# Mutating a minibinder against a Nocardia DUF6301 family protein

The target is a DUF6301 family protein from Nocardia: MRGDFDRAAEIVRLAADFDWTWSRDDLDRFCAVAHWTVTESRPRWASVTTDLDIENRQSHVHLDADSLLKYIDFGVTDRLSEEEAQSSELPAVWFRSLADRLLAELGLPNRRRETELRWDLPAVVIVARRASRDNYVAMTSPRYRAEQDRIDEDLANRPDEQW

The starting binder has 87 residues: KIKKKRLKEILRYRYNKAIKKISSSHGVLDDFMDSLEDKIEKSKDWDKVEKYLEKFEEKVDASNMESSEKEAFKEIIKYIIKLIKKS

Computed backbone of the complex, before any changes:
């Protein structure tokens, strides 16, 4: 069970410097730069195999109904079983390492939460997350992120709809 | 009455929150969400949407998904049904 935080930081640097258009063409263009392989491609999602030195080499690509990219995420660590996750602090230990490497690469985040770090860069929003079974990073369209922020704010202020 | 656009926004919001807890998203879950959003968009009748959601919950229970994925789907489905009934 391990993580590849050095390669994750390299990928994030590549994403920060990438000439994003957030069209579907960016999928193949970014994979070429990252040396990742598209393994399945569907209208609203694609599967990618990464080059991180872990067993969980999965990346998923998420597109909207107009075939524009919403975000690309990738695993940074191996993935615990459900049973292992119930009693393991490993995802939290991993997240401290991931956070240290991304802070060194990107500086202070715009948002810091216990399980999430977020950097709003000019062409991409970088989100690092600790899930229950692993850590992952999402390279997110700024337009899509802004739309989700609007929805999140609106829904947080509507108690009857939250219930 | 809840509007289709609003229901789709709530559905996507709940799905995104559930995915944060599970790990990176999965193709099966994305296919389900696309199908559900299309059914909501095309439906003329909330009773039909509710029946579709109940049938889909049965499919989730019968699937070979991991336990945490099944629970996340079922909670989303239950929440959406409650919203439809409240409207």
């Amino acid at each position: 069970m391990r993580g590849d935080f050095d390669r994750a930081a390299e990928i994030v640097r590549l994403a920060a410097d990438f000439d994003w258009t957030w069209s579907r063409d960016d999928l193949d263009r970014f994979c070429a730069v990252a040396h990742w392989t598209v393994t399945e491609s569907r209208p609203r999602w694609a599967s990618v195999t990464t080059d991180l030195d872990i067993e969980n080499r999965q990346s998923h690509v998420h597109l909207d109904a107009d075939s524009l990219l919403k975000y690309i995420d990738f695993g940074v660590t191996d993935r615990l079983s459900e049973e292992e996750a119930q009693s393991s602090e490993l995802p939290a230990v991993w997240f401290r390492s991931l956070a240290d490497r991304l802070l060194a690469e990107l500086g202070l985040p715009n948002r810091r939460r216990e399980t999430e770090l977020r950097w709003d860069l000019p062409a991409v929003v970088i989100v690092a997350r600790r899930a229950s079974r692993d850590n992952y990073v999402a390279m997110t369209s700024p337009r899509y992120r802004a739309e989700q922020d609007r929805i999140d704010e609106d829904l947080a202020n509507r108690p009857d709809e939250q219930w | 009455k809840i509007k289709k656009k609003r229901l789709k926004e709530i559905l996507r919001y709940r799905y995104n929150k559930a995915i944060k807890k599970i790990s990176s998203s999965h193709g099966v879950l994305d296919d389900f969400m696309d199908s559900l959003e299309d059914k909501i968009e095309k439906s003329k009748d909330w009773d039909k949407v509710e029946k579709y959601l109940e049938k889909f919950e049965e499919k989730v229970d019968a699937s070979n998904m991991e336990s945490s994925e099944k629970e996340a789907f079922k909670e989303i489905i239950k929440y959406i049904i409650k919203l439809i009934k409240k409207s």

The target site combines a sheet (Trp45, His60, His62, Asp73, Arg129, Tyr136), loops bearing Arg79 and Ser132 to Asp134, and a helical stretch running from Gln148 toward Trp163. All structures and outcomes here come from computation, with no experiment to confirm them. Each design is built on the current lead, the best so far, and compared with it.

## Arginine 6 to aspartate

Could you tell me whether arginine 6 to aspartate is likely to hurt the interaction?

Prediction: Yes, it likely does. In the binder's first helix, Arg6 forms salt bridges with target Asp154 and Glu161 and rests on Leu155. With aspartate, the model cannot place the binder reliably, plausibly because a negative charge now faces two acids. The starting design remains the lead.

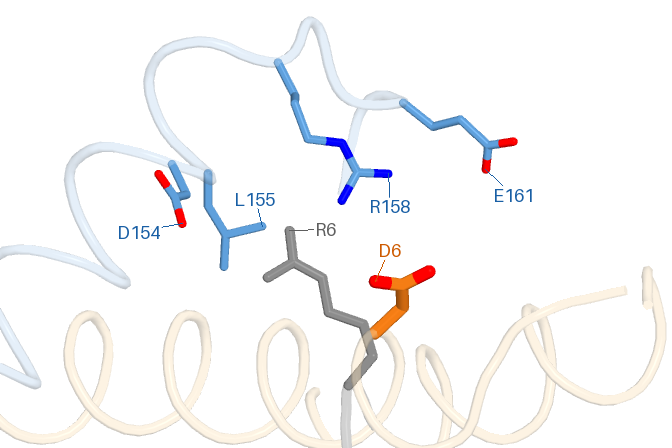
Arginine 6 to aspartate near Asp154, Leu155, Arg158 and Glu161, with the old side chain gray, the new one orange and target residues blue. Only one of the repeated predictions is pictured each time, with dashes for its possible hydrogen bonds; only those that persist from model to model count as bonds in the text.

## Lysine 82 to valine

After lysine 82 to valine, how well does this binder bind?

Prediction: Probably less well. Lys82, in the binder's fourth helix, lies against target Trp163. The valine design has no dependable docking, perhaps because a short, branched side chain cannot reach the ring and suits a helix less well. It is dropped.

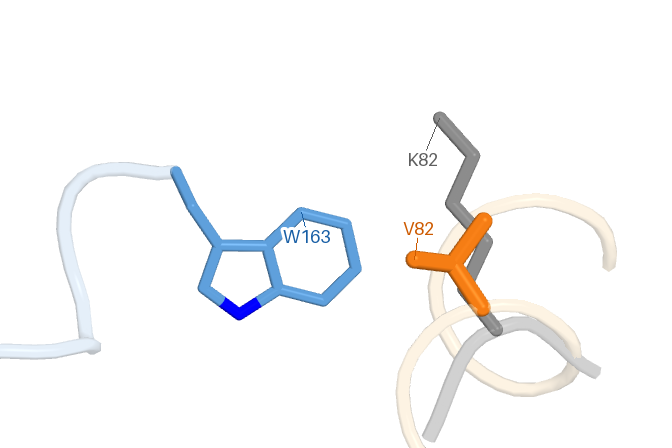
Lysine 82 to valine beside target Trp163.

## Lysine 21 to aspartate

Is the lysine 21 to aspartate variant going to bind worse?

Prediction: No, better. Lys21, late in the first helix, hydrogen bonds through its backbone to target Ser132, whereas Asp21 only grazes Ala131 and Ser132. These contacts do not explain the gain, though a negative charge may suit a region holding target Arg129 and Arg133. This becomes the current lead.

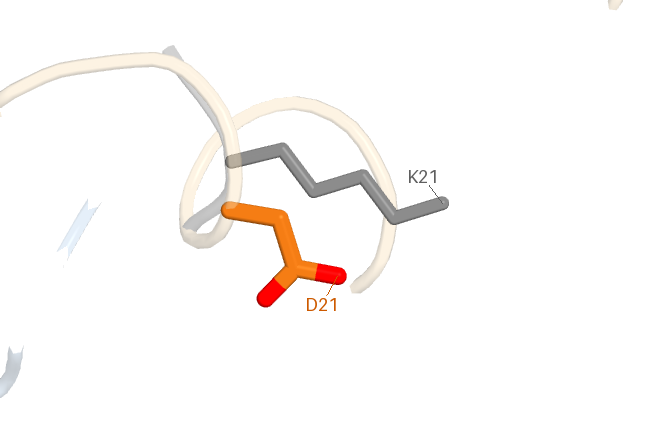
Lysine 21 to aspartate, with no target residue close enough to draw.

## Tyrosine 13 to tryptophan, serine 24 to asparagine, histidine 26 to threonine

Are tyrosine 13 to tryptophan, serine 24 to asparagine and histidine 26 to threonine likely to hurt the interaction?

Prediction: No, it probably stays the same. Trp13 keeps tyrosine's packing against target Asp152 and Leu155, adding Ile151 and a hydrogen bond to Asp152. In the binder's loop, Asn24 gains a hydrogen bond to target Asp73, while position 26 remains marginal. The extra contacts bring no net benefit, so the lead is unchanged.

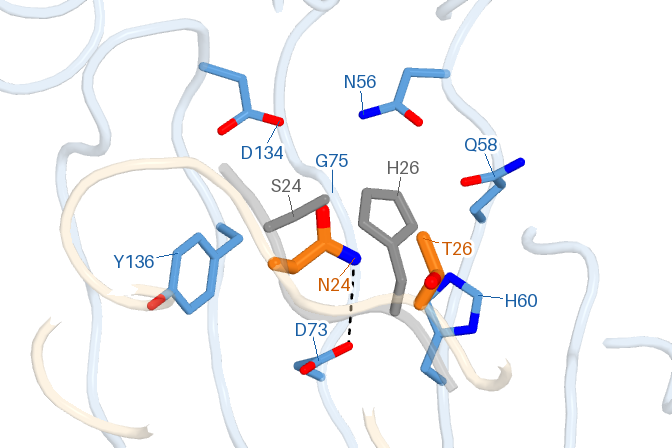
Serine 24 to asparagine and histidine 26 to threonine near target His60, Asp73, Asp134 and Tyr136.

## Aspartate 21 to leucine

How well does the binder bind after aspartate 21 to leucine?

Prediction: Probably less well. Asp21 only skims target Ala131 and Ser132, yet leucine leaves the binding arrangement uncertain. Since aspartate outperforms both lysine and leucine, its negative charge may be what counts. Asp21 stays.

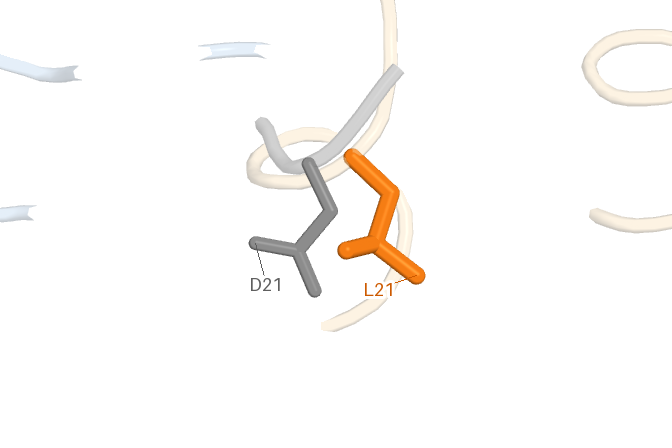
Aspartate 21 to leucine, with no target residue near enough to show.

## Glycine 27 to aspartate, glutamate 66 to lysine

Will the variant with glycine 27 to aspartate and glutamate 66 to lysine bind worse?

Prediction: Yes, worse. Gly27, in the second helix, sits lightly by target Trp45, His60 and His62, and the binder's loop residue Glu66 forms salt bridges with target Arg79 and Arg133. The model finds no trustworthy placement for the variant. Crowding at 27 or repulsion at 66 could be responsible, and neither mutation is kept.

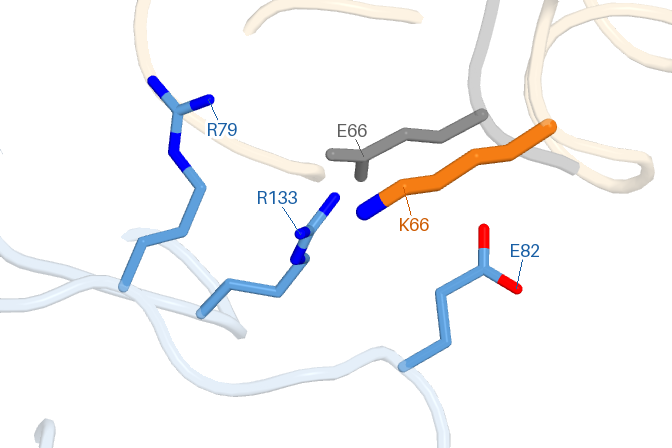
Glutamate 66 to lysine near target Arg79, Glu82 and Arg133.

## Tyrosine 13 to histidine

Could you say whether tyrosine 13 to histidine is likely to hurt the interaction?

Prediction: No, it probably changes little. Like tyrosine, His13 lies against target Asp152 and Leu155, and it adds a hydrogen bond to Asp152. This first-helix position seems to accept various aromatic rings. The lead retains Tyr13.

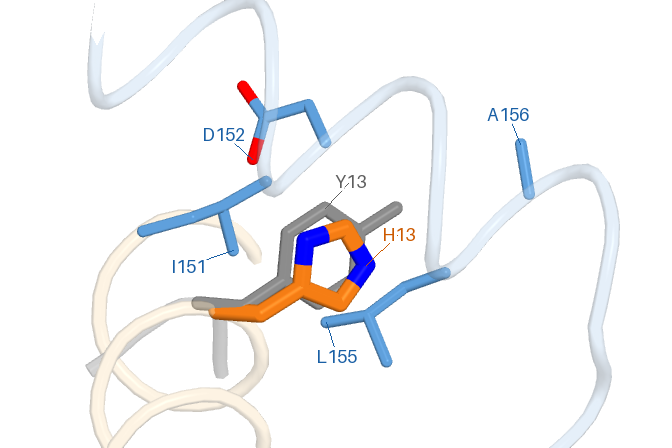
Tyrosine 13 to histidine beside target Ile151, Asp152, Leu155 and Ala156.

## Lysine 20 to arginine, valine 28 to threonine

After lysine 20 to arginine and valine 28 to threonine, how well does it bind?

Prediction: Probably about as well as before. Lys20 sits near target Arg129, a like charge. Arg20 makes a backbone hydrogen bond to target Tyr136 but approaches Arg145, perhaps exchanging one repulsion for another. Thr28 just brushes target Trp45, where valine has no lasting contact. Neither is carried forward.

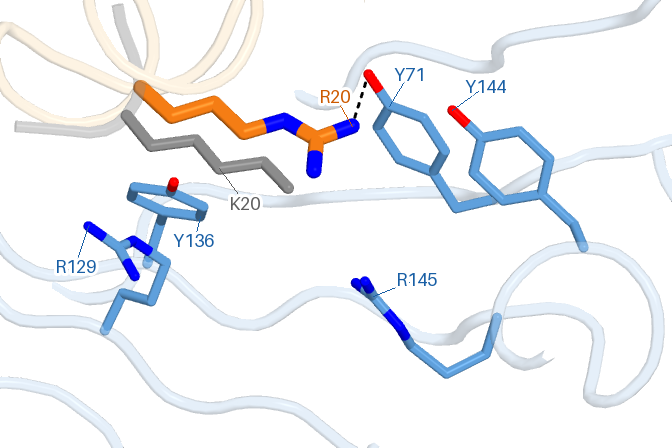
Lysine 20 to arginine among target Tyr71, Arg129, Tyr136 and Arg145.

## Arginine 12 to glutamine, arginine 14 to lysine, glycine 27 to alanine

Do arginine 12 to glutamine, arginine 14 to lysine and glycine 27 to alanine make it bind worse?

Prediction: No, better. In the first helix, Gln12 removes a positive charge near target Lys70, and Lys14 makes slight contact with target Asp160. Ala27 settles against target Trp45, which glycine hardly reaches. Less repulsion and snugger packing could both help, but the credit cannot be divided. All three enter the current lead.

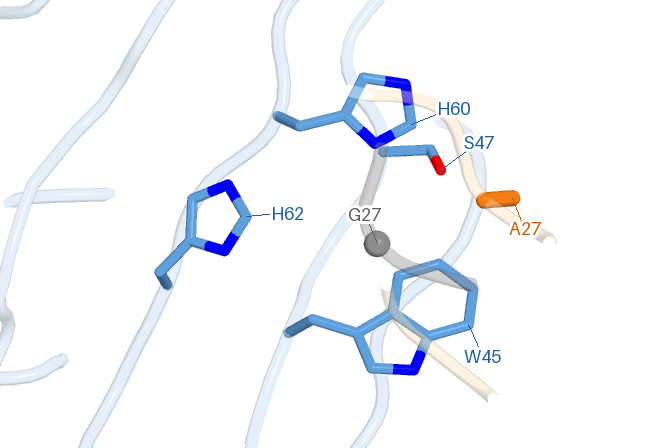
Glycine 27 to alanine by target Trp45, Ser47, His60 and His62.

## Asparagine 16 to serine

Would you expect asparagine 16 to serine to hurt the interaction?

Prediction: Yes, it likely hurts a great deal. Asn16, in the first helix, hydrogen bonds to target Gln148, and the shorter serine scarcely reaches it. Binder Lys20 and Ile22 also lose hydrogen bonds, suggesting that asparagine holds this stretch in position. Asn16 stays.

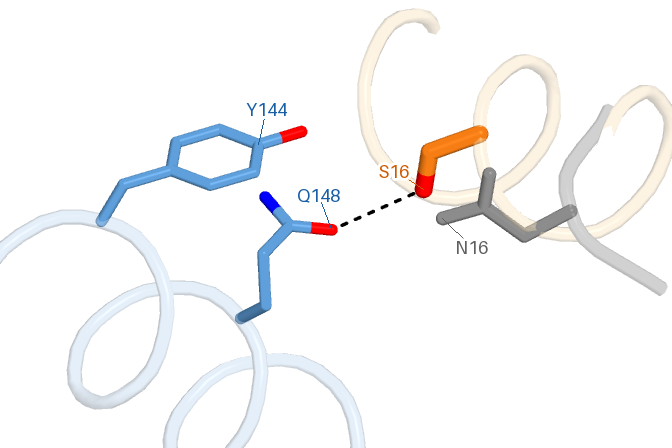
Asparagine 16 to serine near target Tyr144 and Gln148.

## Histidine 26 to serine, serine 68 to aspartate

How well does it bind with histidine 26 to serine and serine 68 to aspartate?

Prediction: Probably better than before. Loop position 26 has only glancing contacts either way. In the fourth helix, Asp68 keeps serine's backbone hydrogen bond to target Glu82 and gains a salt bridge with Arg133, although binder Glu69 loses its own. The new bridge may outweigh repulsion from Glu82, but neither mutation is tested alone. Both join the lead.

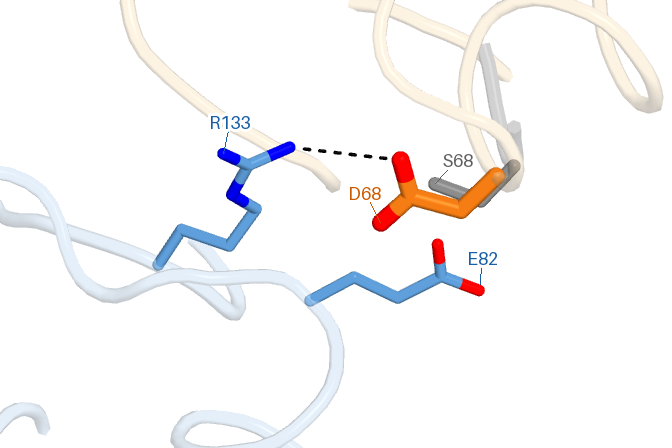
Serine 68 to aspartate with target Glu82 and Arg133.

## Aspartate 30 to valine, tyrosine 79 to glutamate, leucine 83 to tyrosine

Is a variant with aspartate 30 to valine, tyrosine 79 to glutamate and leucine 83 to tyrosine going to bind worse?

Prediction: Yes, worse. Positions 30 and 83 still lean on target Trp45 and Trp163 respectively, but Glu79 loses tyrosine's hydrogen bond to target Asp160. The binder shifts, and its Asp21 loses a salt bridge with target Arg129. Glutamate may be unwelcome near the acidic Asp160, though no single mutation can be blamed. All are dropped.

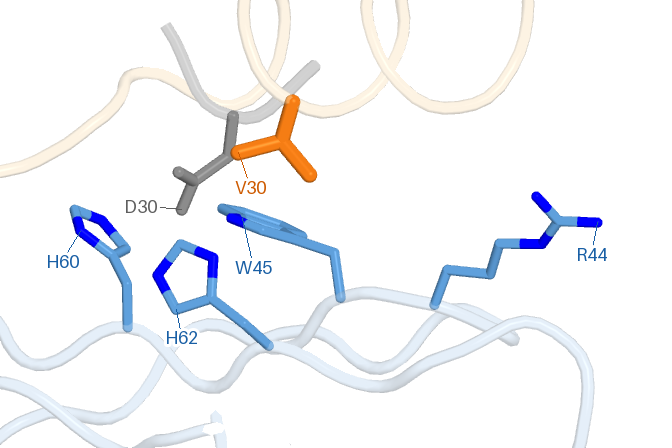
Aspartate 30 to valine near target Arg44, Trp45, His60 and His62.

## Serine 23 to glycine

Could you let me know whether serine 23 to glycine is likely to hurt the interaction?

Prediction: Yes, it likely hurts. The binder's loop residue Ser23 nestles against target Arg79 and Arg133, while glycine makes only faint contacts. Binder Lys20 also loses its salt bridge with target Asp73. Lost packing and a floppier loop are plausible causes, and Ser23 is retained.

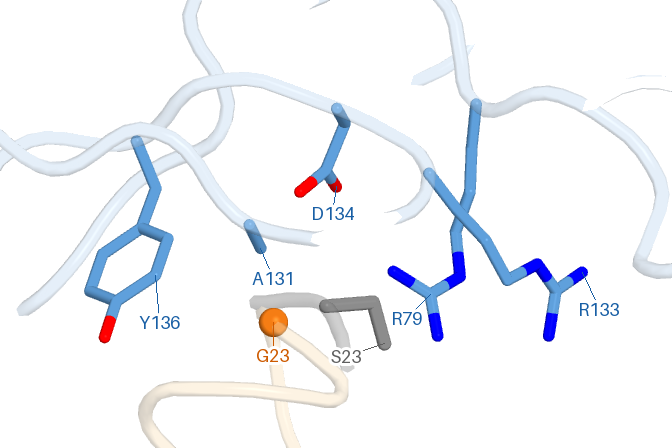
Serine 23 to glycine among target Arg79, Arg133, Asp134 and Tyr136.

## Serine 24 to valine

After serine 24 to valine, how well does this binder bind?

Prediction: Probably less well. In the current lead, Ser24 hydrogen bonds to target Arg79 and Asp134. Valine presses against target Asp73 and Tyr136 but loses those bonds. Asparagine is tolerated in an earlier combination, so this loop position seems to need a polar side chain. Ser24 stays.

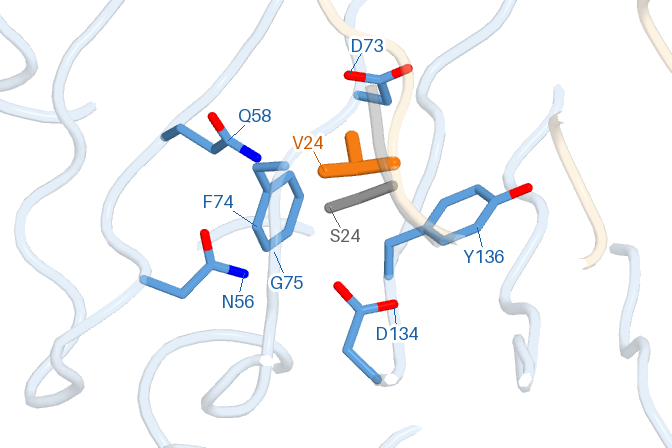
Serine 24 to valine near target Asp73, Asp134 and Tyr136.

## Aspartate 30 to isoleucine

Will the aspartate 30 to isoleucine variant bind worse?

Prediction: No, better. Asp30, in the second helix, rests only on target Trp45, while isoleucine also covers His60 and His62. A larger nonpolar side chain probably fits these rings better; the earlier valine, tried with other mutations, packs against Trp45 alone. This becomes the current lead.

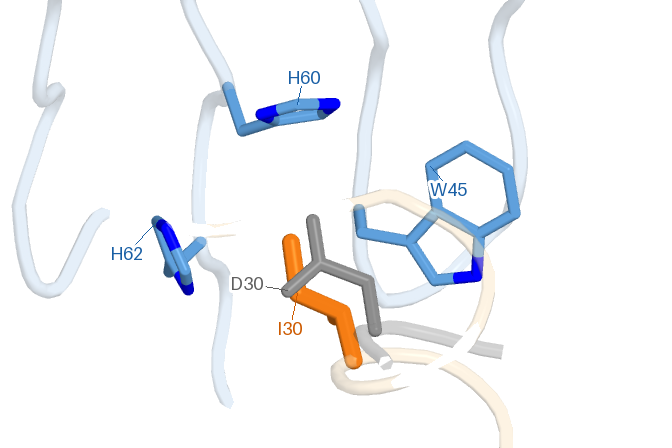
Aspartate 30 to isoleucine against target Trp45, His60 and His62.

## Isoleucine 19 to alanine

Is isoleucine 19 to alanine likely to hurt the interaction?

Prediction: Yes, probably severely. Ile19, in the first helix, has no persistent target contact, and alanine merely grazes target Tyr136. However, binder Lys20, Asp21 and Ile22 lose bonds to target Tyr71, Arg129 and Ser132 respectively. Isoleucine may support the binder's own fold and so position its neighbors. The mutation is dropped.

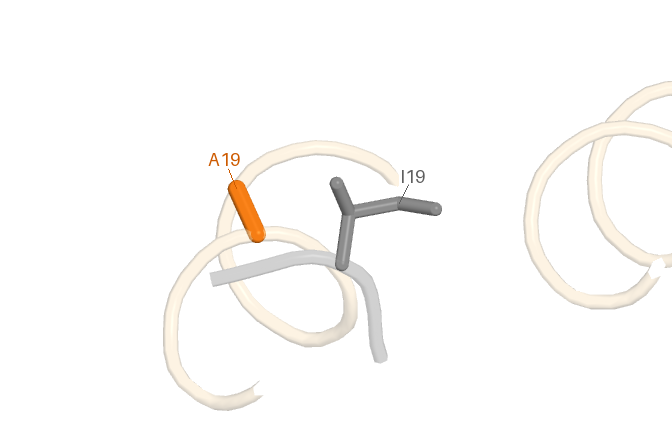
Isoleucine 19 to alanine, with no target residue within drawing range.

## What this target wants from a binder

The best design carries Gln12, Lys14, Asp21, Ser26, Ala27, Ile30 and Asp68. It has a confidently modelled interface and is predicted to bind far better than the start: KIKKKRLKEILQYKYNKAIKDISSSSAVLIDFMDSLEDKIEKSKDWDKVEKYLEKFEEKVDASNMESDEKEAFKEIIKYIIKLIKKS

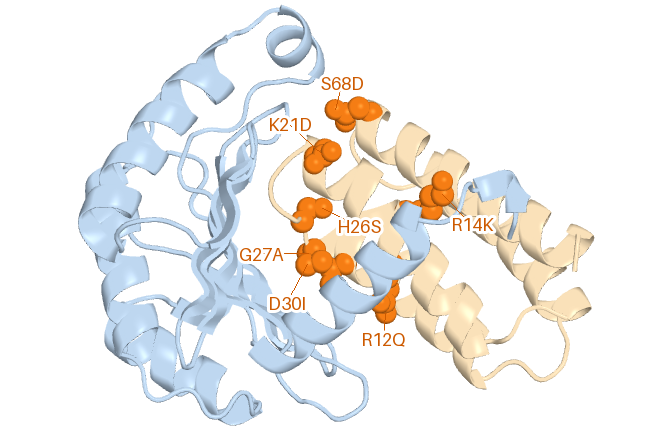
The final complex, with the target pale blue, the binder pale orange and side chains that differ from the start as orange spheres.

Along the binder's first helix, the predictions favor a positive Arg6 facing target Asp154, an aromatic ring at 13 against Leu155, and Asn16 reaching Gln148. They also favor a bulky Ile19 and a negative Asp21 near target Arg129. In the following loop, Ser23 and a polar residue at 24 suit target Arg79, Arg133 and Asp134.

Over the target's Trp45, His60 and His62, they favor nonpolar packing from Ile30. Ala27 there, Glu66 and Asp68 beside target Arg133, and Tyr79 near target Trp163 also belong to the favored design, although these positions are only varied in combinations.

The predictions argue against reversing the charge at 6, shortening 16, 19, 23 or 82, and putting nonpolar side chains at 21 or 24. Extra contacts alone do not ensure better predicted binding, and a residue that hardly meets the target can still matter greatly.